Designing a minibinder against a Bacteroides DUF4469 domain-containing protein

Target sequence: MREAIAKTRVQILGEKTNSMYIAGSEDAATRAGDGSCTPSRNYVLNVRMLKIAGSDPSVGITLTSQSGSLIKLAADMIAVNNPSQLIILLPADLTAGTYELRVTTQYAGGGKALKTPRSMSKLITVGGDEPENPFE

Starting binder, 64 residues: SRYSDEELLALIRNAYRNEGLSDEDDLYVIAVDNIEDSEAYRDDPAYYKRRIRELVREYRAEQQ

The two are predicted to dock like this:
Amino acid sequence: MREAIAKTRVQILGEKTNSMYIAGSEDAATRAGDGSCTPSRNYVLNVRMLKIAGSDPSVGITLTSQSGSLIKLAADMIAVNNPSQLIILLPADLTAGTYELRVTTQYAGGGKALKTPRSMSKLITVGGDEPENPFE
Amino acid sequence: SRYSDEELLALIRNAYRNEGLSDEDDLYVIAVDNIEDSEAYRDDPAYYKRRIRELVREYRAEQQ
Repeated sequence: MREAIAKTRVQILGEKTNSMYIAGSEDAATRAGDGSCTPSRNYVLNVRMLKIAGSDPSVGITLTSQSGSLIKLAADMIAVNNPSQLIILLPADLTAGTYELRVTTQYAGGGKALKTPRSMSKLITVGGDEPENPFE
Repeated sequence: SRYSDEELLALIRNAYRNEGLSDEDDLYVIAVDNIEDSEAYRDDPAYYKRRIRELVREYRAEQQ
């Protein structure tokens, strides 16, 4: 019961204490799960308890570039909004680089809402250097 | 299968320390939300709702 219980308790606490998180992602254009994404295409987030809900103005999804430029996605760019999955349409004008994808929500299951919005972030990369774009 | 007090406190503590939630109702709601889909919670929701309220109050008192 000694060390095995302590290690199990630590792992259980760590695993069970994640109230919301982004478990994985997929670029719908390439099926890559490494955080790469393609402008103008769907980006899939496999999430836990991360449904976008609430009336606070900060609620939603923002993309912040390394230079600090911020884009908030319009509501119609969120195609799927479930506690276990978010699917978003990335803006067409994303330039190559690393972005902070930030989800802010007041979601709390059971028809309740948080008074304080909370956020979860993931780094994503736009580097869709695809040769299928010889003429633009 | 059942959540211990320690596991429930870990949810409350994480919300307080890492998610910036200090309001008693926010802490309660998040802890419940984390376990609502579990078999343990579905077997006895009234117990967990009450227990989480008690633990939130105790935790908040310790932080003050």

The site on the target consists mostly of loops: K16 to S19, M49, and a glycine-rich, lysine-bearing stretch from Y107 to T116. R9 and L13 lie in a helix, and R48 and R118 in strands. All structures and binding changes here are computed predictions, unconfirmed by measurement. Each trial edits the binder and is compared with the best design so far, called the reference.

Problem: What does N14Q, in the binder's first helix, do?

Solution: It comes out level in the prediction. Asparagine rests against target T17, and the longer glutamine adds hydrogen bonds to T17 and S19. However, the pose shifts and binder E19 loses its hydrogen bond to target S19, which may cancel the gain. The reference stays.

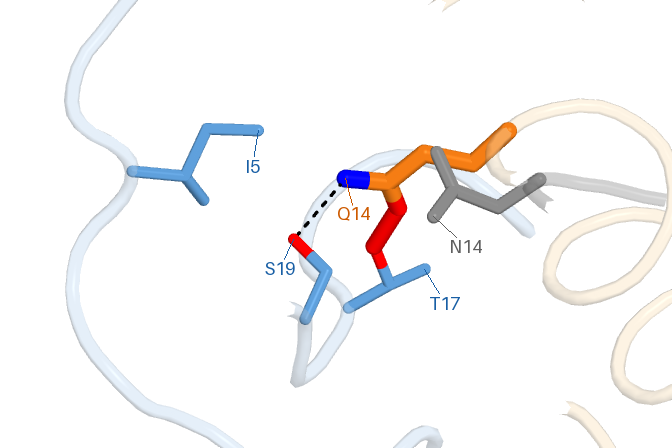
N14Q near target T17 and S19, with the old side chain gray, the new one orange and target residues blue. Throughout, dashed lines are the polar contacts of just the one model drawn; the text goes by what most predictions agree on, which may be fewer bonds.

Problem: How does V29E, in the second helix, fare?

Solution: The prediction has it about even, and it is not kept. Glutamate lies against target K112 as valine does, forming no salt bridge despite their opposite charges. New contacts from binder Y3 and L11 to target I12 bring no clear benefit.

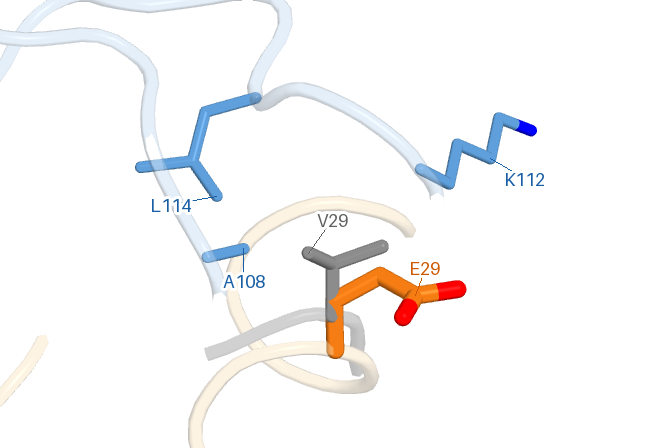
V29E with target A108, K112 and L114.

Problem: What about D33M, one turn further along?

Solution: It comes out ahead in the prediction and becomes the reference. Aspartate touches only target A108, while methionine also reaches M49 and G109. A flexible, nonpolar side chain probably suits this uncharged patch better than a carboxylate. The binder's N-terminus also gains hydrogen bonds to target R9.

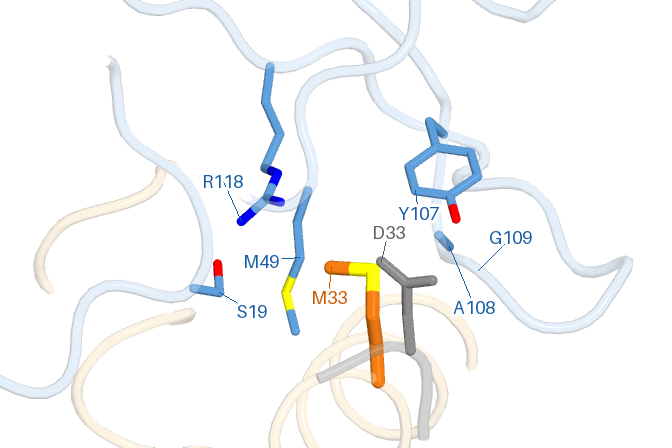
D33M with target M49, A108 and G109.

Problem: What follows from N34D, next door?

Solution: This edit comes out behind in the prediction and is dropped. Asparagine sits against target S19, whereas aspartate meets N18, and the first helix loses contacts with target I12 and T17. Replacing an amide with a charge may unsettle how the binder sits.

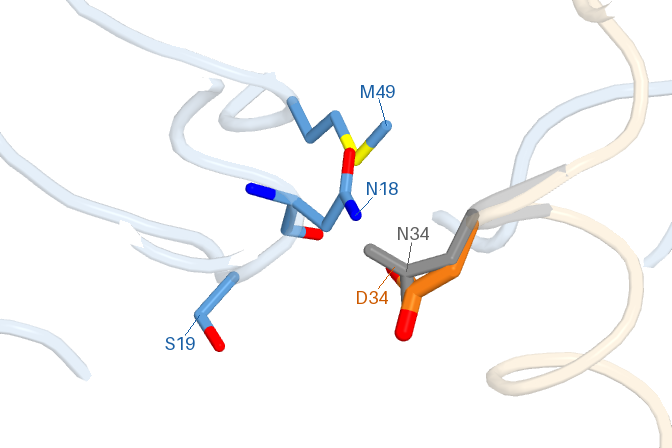
N34D with target N18 and S19, the old binder overlaid on the new pose.

Problem: How does E36P, in the loop after the second helix, compare?

Solution: The prediction puts it behind, so the reference stands. Glutamate forms a salt bridge with target K112, while proline touches L13 instead, and binder contacts with target R9, I12 and T17 disappear. The lost charge pair and a stiffer backbone could both contribute.

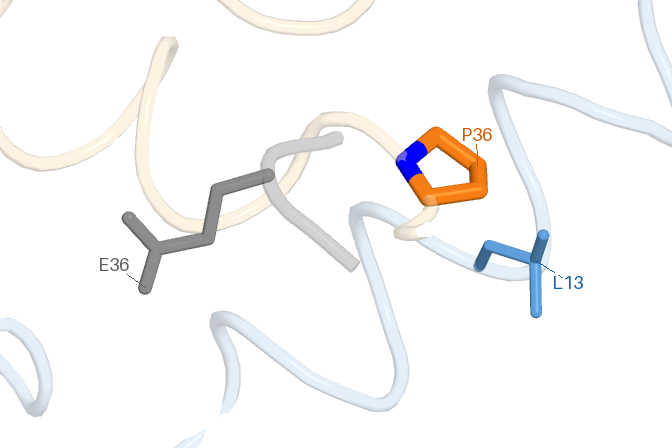
E36P with target L13, the old binder overlaid on the new pose.

Problem: What happens with D26N, early in the second helix?

Solution: It comes out far behind in the prediction and is discarded. Aspartate nestles against target L114 and K115, hydrogen bonding to T116 and to the backbone of K115 and T116. With asparagine, the complex cannot be reliably placed. The two are nearly the same size, so the carboxylate, a strong acceptor for backbone NH groups, seems to be what matters.

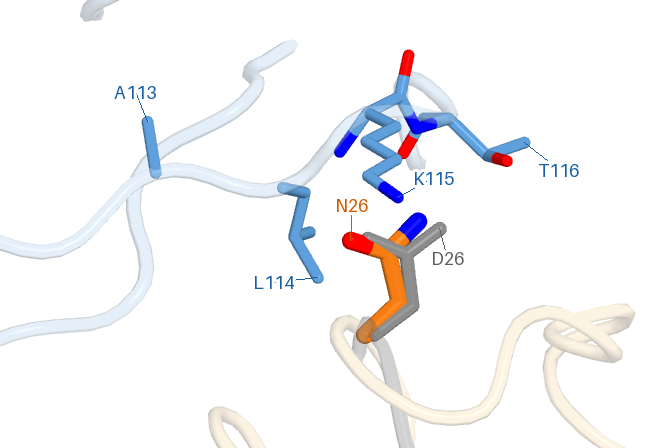
D26N with target L114, K115 and T116, the variant overlaid on the earlier pose.

Problem: And D26Q, at the same position?

Solution: Glutamine also lands far behind in the prediction, with no dependable binding arrangement. Extra reach evidently does not let a neutral amide replace aspartate's hold on the target's K115 and T116. D26 stays.

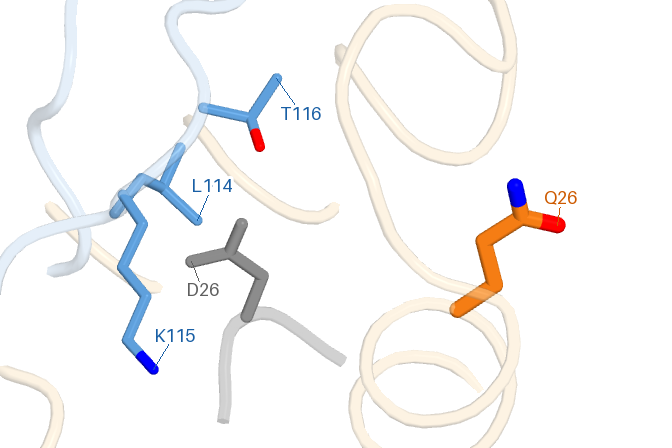
D26Q with target L114, K115 and T116, the variant overlaid on the earlier pose.

Problem: What does R2Q, near the N-terminus, do?

Solution: The predicted result is a tie, and the reference is unchanged. Both residues hydrogen bond to target R9 through their own backbone, which probably explains why the side chain matters little. Binder L11 leaves target T17 at no evident cost.

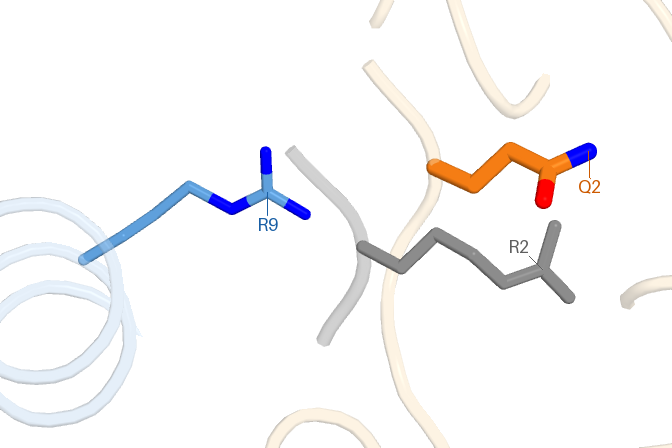
R2Q with target R9.

Problem: How does I30N, in the second helix, fare?

Solution: It comes out ahead in the prediction and is carried forward. Isoleucine leans on target L114 and R118, while asparagine hydrogen bonds to S19 and R118. Binder E19 also gains a hydrogen bond to the target M20 backbone, though some contacts near the binder's N-terminus go. A small amide appears to satisfy polar groups that isoleucine cannot.

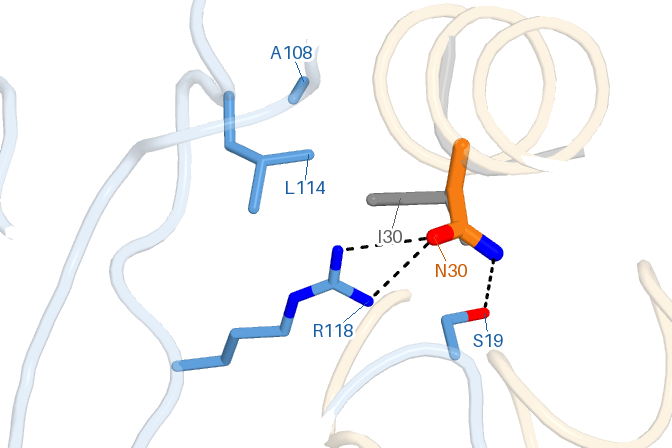
I30N with target S19, L114 and R118.

Problem: What comes of E7V, in the first helix?

Solution: Valine falls behind in the prediction and is not kept. Glutamate lies against target I12, which the shorter valine only grazes. Binder M33 gains contacts with target S19 and Y107, but apparently not enough to make up for the lost reach or charge.

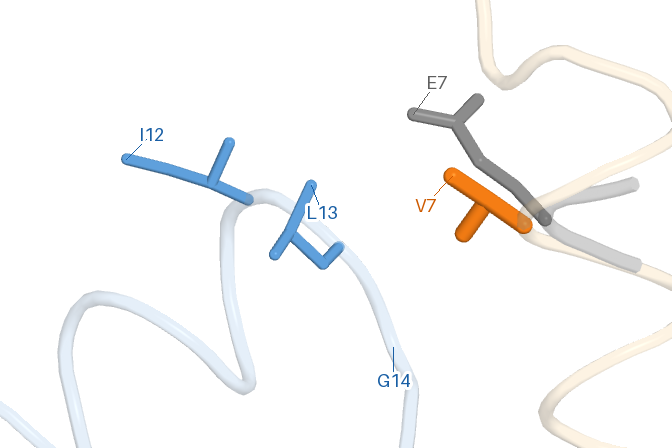
E7V with target I12 and L13.

Problem: What about M33I, in the second helix?

Solution: It comes out far behind in the prediction, so methionine stays. Both residues touch target M49, A108 and G109, and the contacts do not explain the gap. Isoleucine's branch near the backbone may fit less well than a flexible chain.

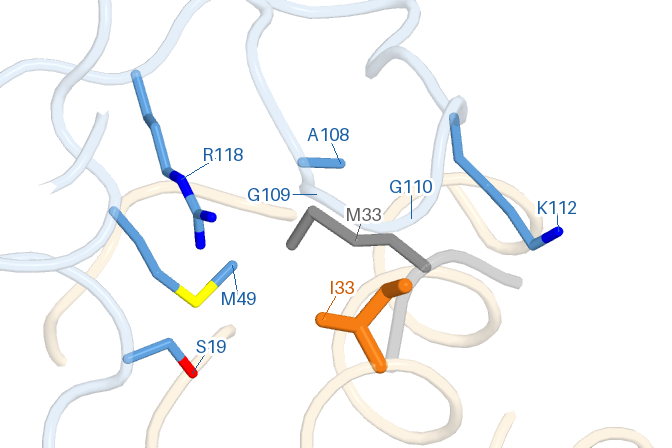
M33I with target M49, A108 and G109.

Problem: How does N30R, in the same helix, compare?

Solution: The prediction leaves it far behind, and N30 remains. Arginine gives up the hydrogen bonds to target S19 and R118 and bonds to the A108 backbone, with its positive charge close to R118. The pose shifts, and binder N14 and E19 lose hydrogen bonds. Repulsion and bulk are the likely causes.

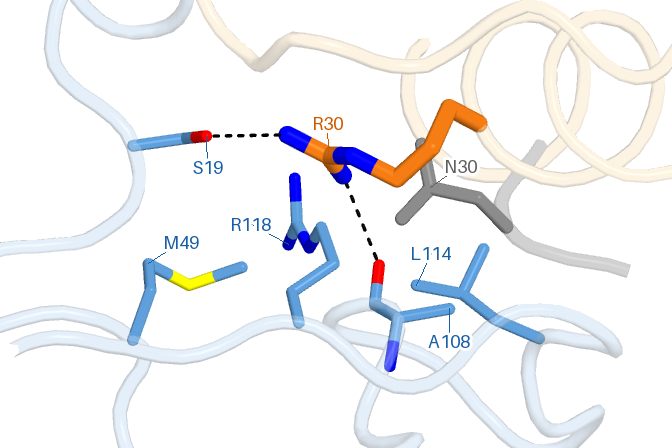
N30R with target S19, A108 and R118.

Problem: What happens with E19P, in the loop between the first two helices?

Solution: It comes out far behind in the prediction and is set aside. Glutamate hydrogen bonds to target S19 and to the backbone of S19 and M20, and forms a salt bridge with R118. Proline's side chain can do none of this, which may be why no trustworthy pose emerges.

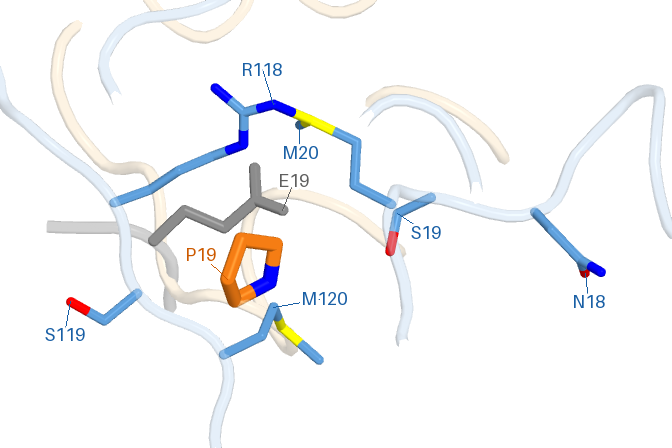
E19P with target S19, M20 and R118.

Problem: What does N14Q do in the present reference?

Solution: This time it comes out ahead in the prediction and is adopted. Asparagine bonds to target N18 and the T17 backbone, while glutamine keeps only the N18 bond. Binder M33 gains target Y107, and binder E19 loses the M20 backbone. These contacts do not clearly explain the gain, but the edit now accompanies M33 and N30, so context seems to matter.

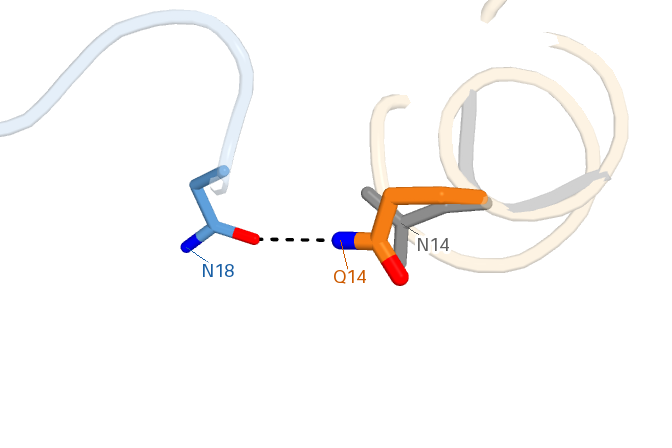
N14Q with target N18, the old binder overlaid on the new pose.

Problem: How does E19A, back in the connecting loop, fare?

Solution: Alanine finishes far behind in the prediction, with no reliable pose, and E19 stays. It removes the bonds to target S19 and R118 without constraining the backbone as proline does. Together, the two variants suggest that the glutamate side chain itself is needed.

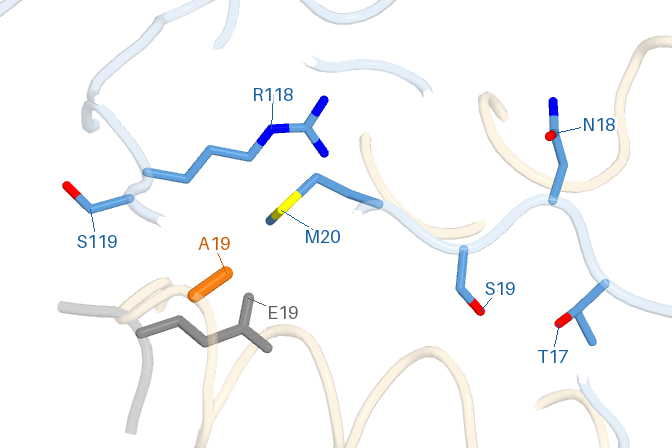
E19A with target N18, S19 and R118.

Problem: What does V29E do in the present reference?

Solution: It now comes out ahead in the prediction and becomes the reference. Valine touches target A108 and K112, whereas glutamate lies along G111 and K112 and hydrogen bonds to the K112 backbone. That bond, absent in the earlier attempt, plausibly accounts for the gain, even though binder E7 loses a contact with target R9.

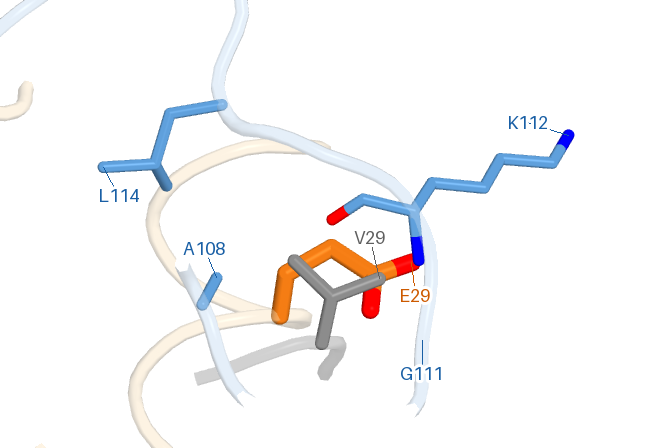
V29E with target A108, G111 and K112.

Problem: What about Q14T, in the first helix?

Solution: The two come out level in the prediction, and glutamine stays. In this reference it bonds to target N18 and the K16 backbone. Threonine bonds to the target E15 backbone instead, and binder R13 and R17 form salt bridges with E15, while E29 and M33 lose some contact. One set of interactions seems to substitute for another.

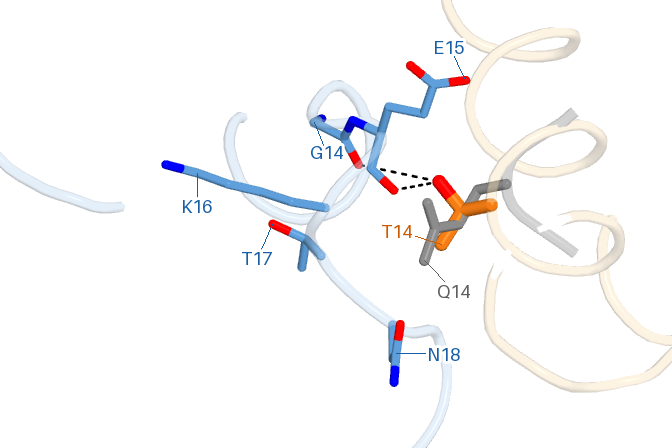
Q14T with target E15, K16 and N18.

Problem: What follows from E29A, in the second helix?

Solution: It comes out behind in the prediction and is dropped. Glutamate's contacts with target G111 and K112 give way to a hydrogen bond between the binder's backbone and that of target G109. Alanine is probably too short to engage the lysine.

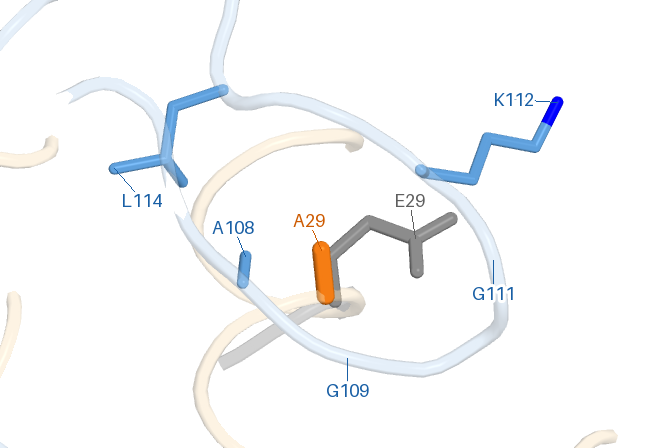
E29A with target G109, G111 and K112.

Problem: How does L21D, in the loop before the second helix, compare?

Solution: The prediction puts it far behind, and leucine stays. Leucine rests against target L114 and R118, while the aspartate variant yields no credible pose. Although R118 is positive, this spot seems to need nonpolar bulk, and burying a charge beside L114 is likely costly.

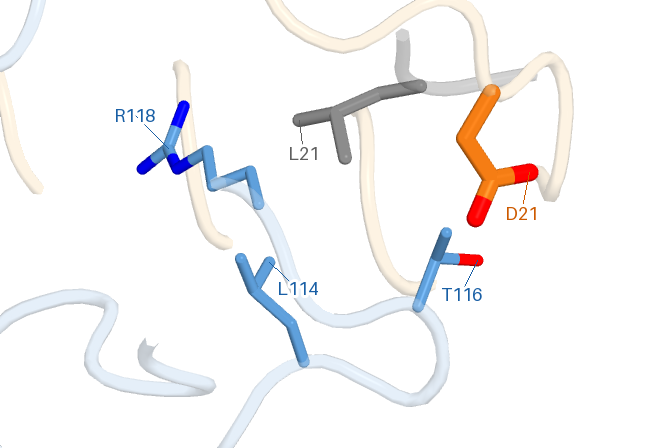
L21D with target L114, T116 and R118, the variant overlaid on the earlier pose.

The best design carries N14Q, V29E, I30N and D33M. It comes out far ahead of the start in the prediction, and its modelled interface is confident.

Final binder: SRYSDEELLALIRQAYRNEGLSDEDDLYENAVMNIEDSEAYRDDPAYYKRRIRELVREYRAEQQ

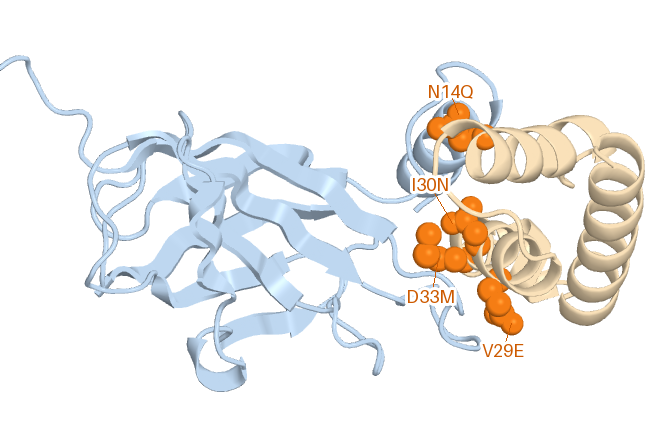
The final complex, with the target pale blue, the binder pale orange and the side chains that differ from the start as orange spheres.

Against this target, the predictions favor acidic side chains that hydrogen bond to exposed loop backbone: binder E19 at target S19, with a salt bridge to R118, D26 at K115 and T116, and, with the other edits in place, E29 at K112. They favor nonpolar L21 against target L114, flexible M33 against M49 and Y107 to G109, and a small amide, N30, linking S19 and R118. Binder E7, N34 and E36 are preferred to the replacements tried, position 14 accepts glutamine or threonine, and position 2 tolerates glutamine.

The predictions disfavor removing the carboxylate at binder position 19 or 26, adding one at 21 or 34, placing arginine at 30 beside target R118, and using branched isoleucine at 33. They also suggest that an edit that ties in one design can be worth retrying once its neighbors have changed.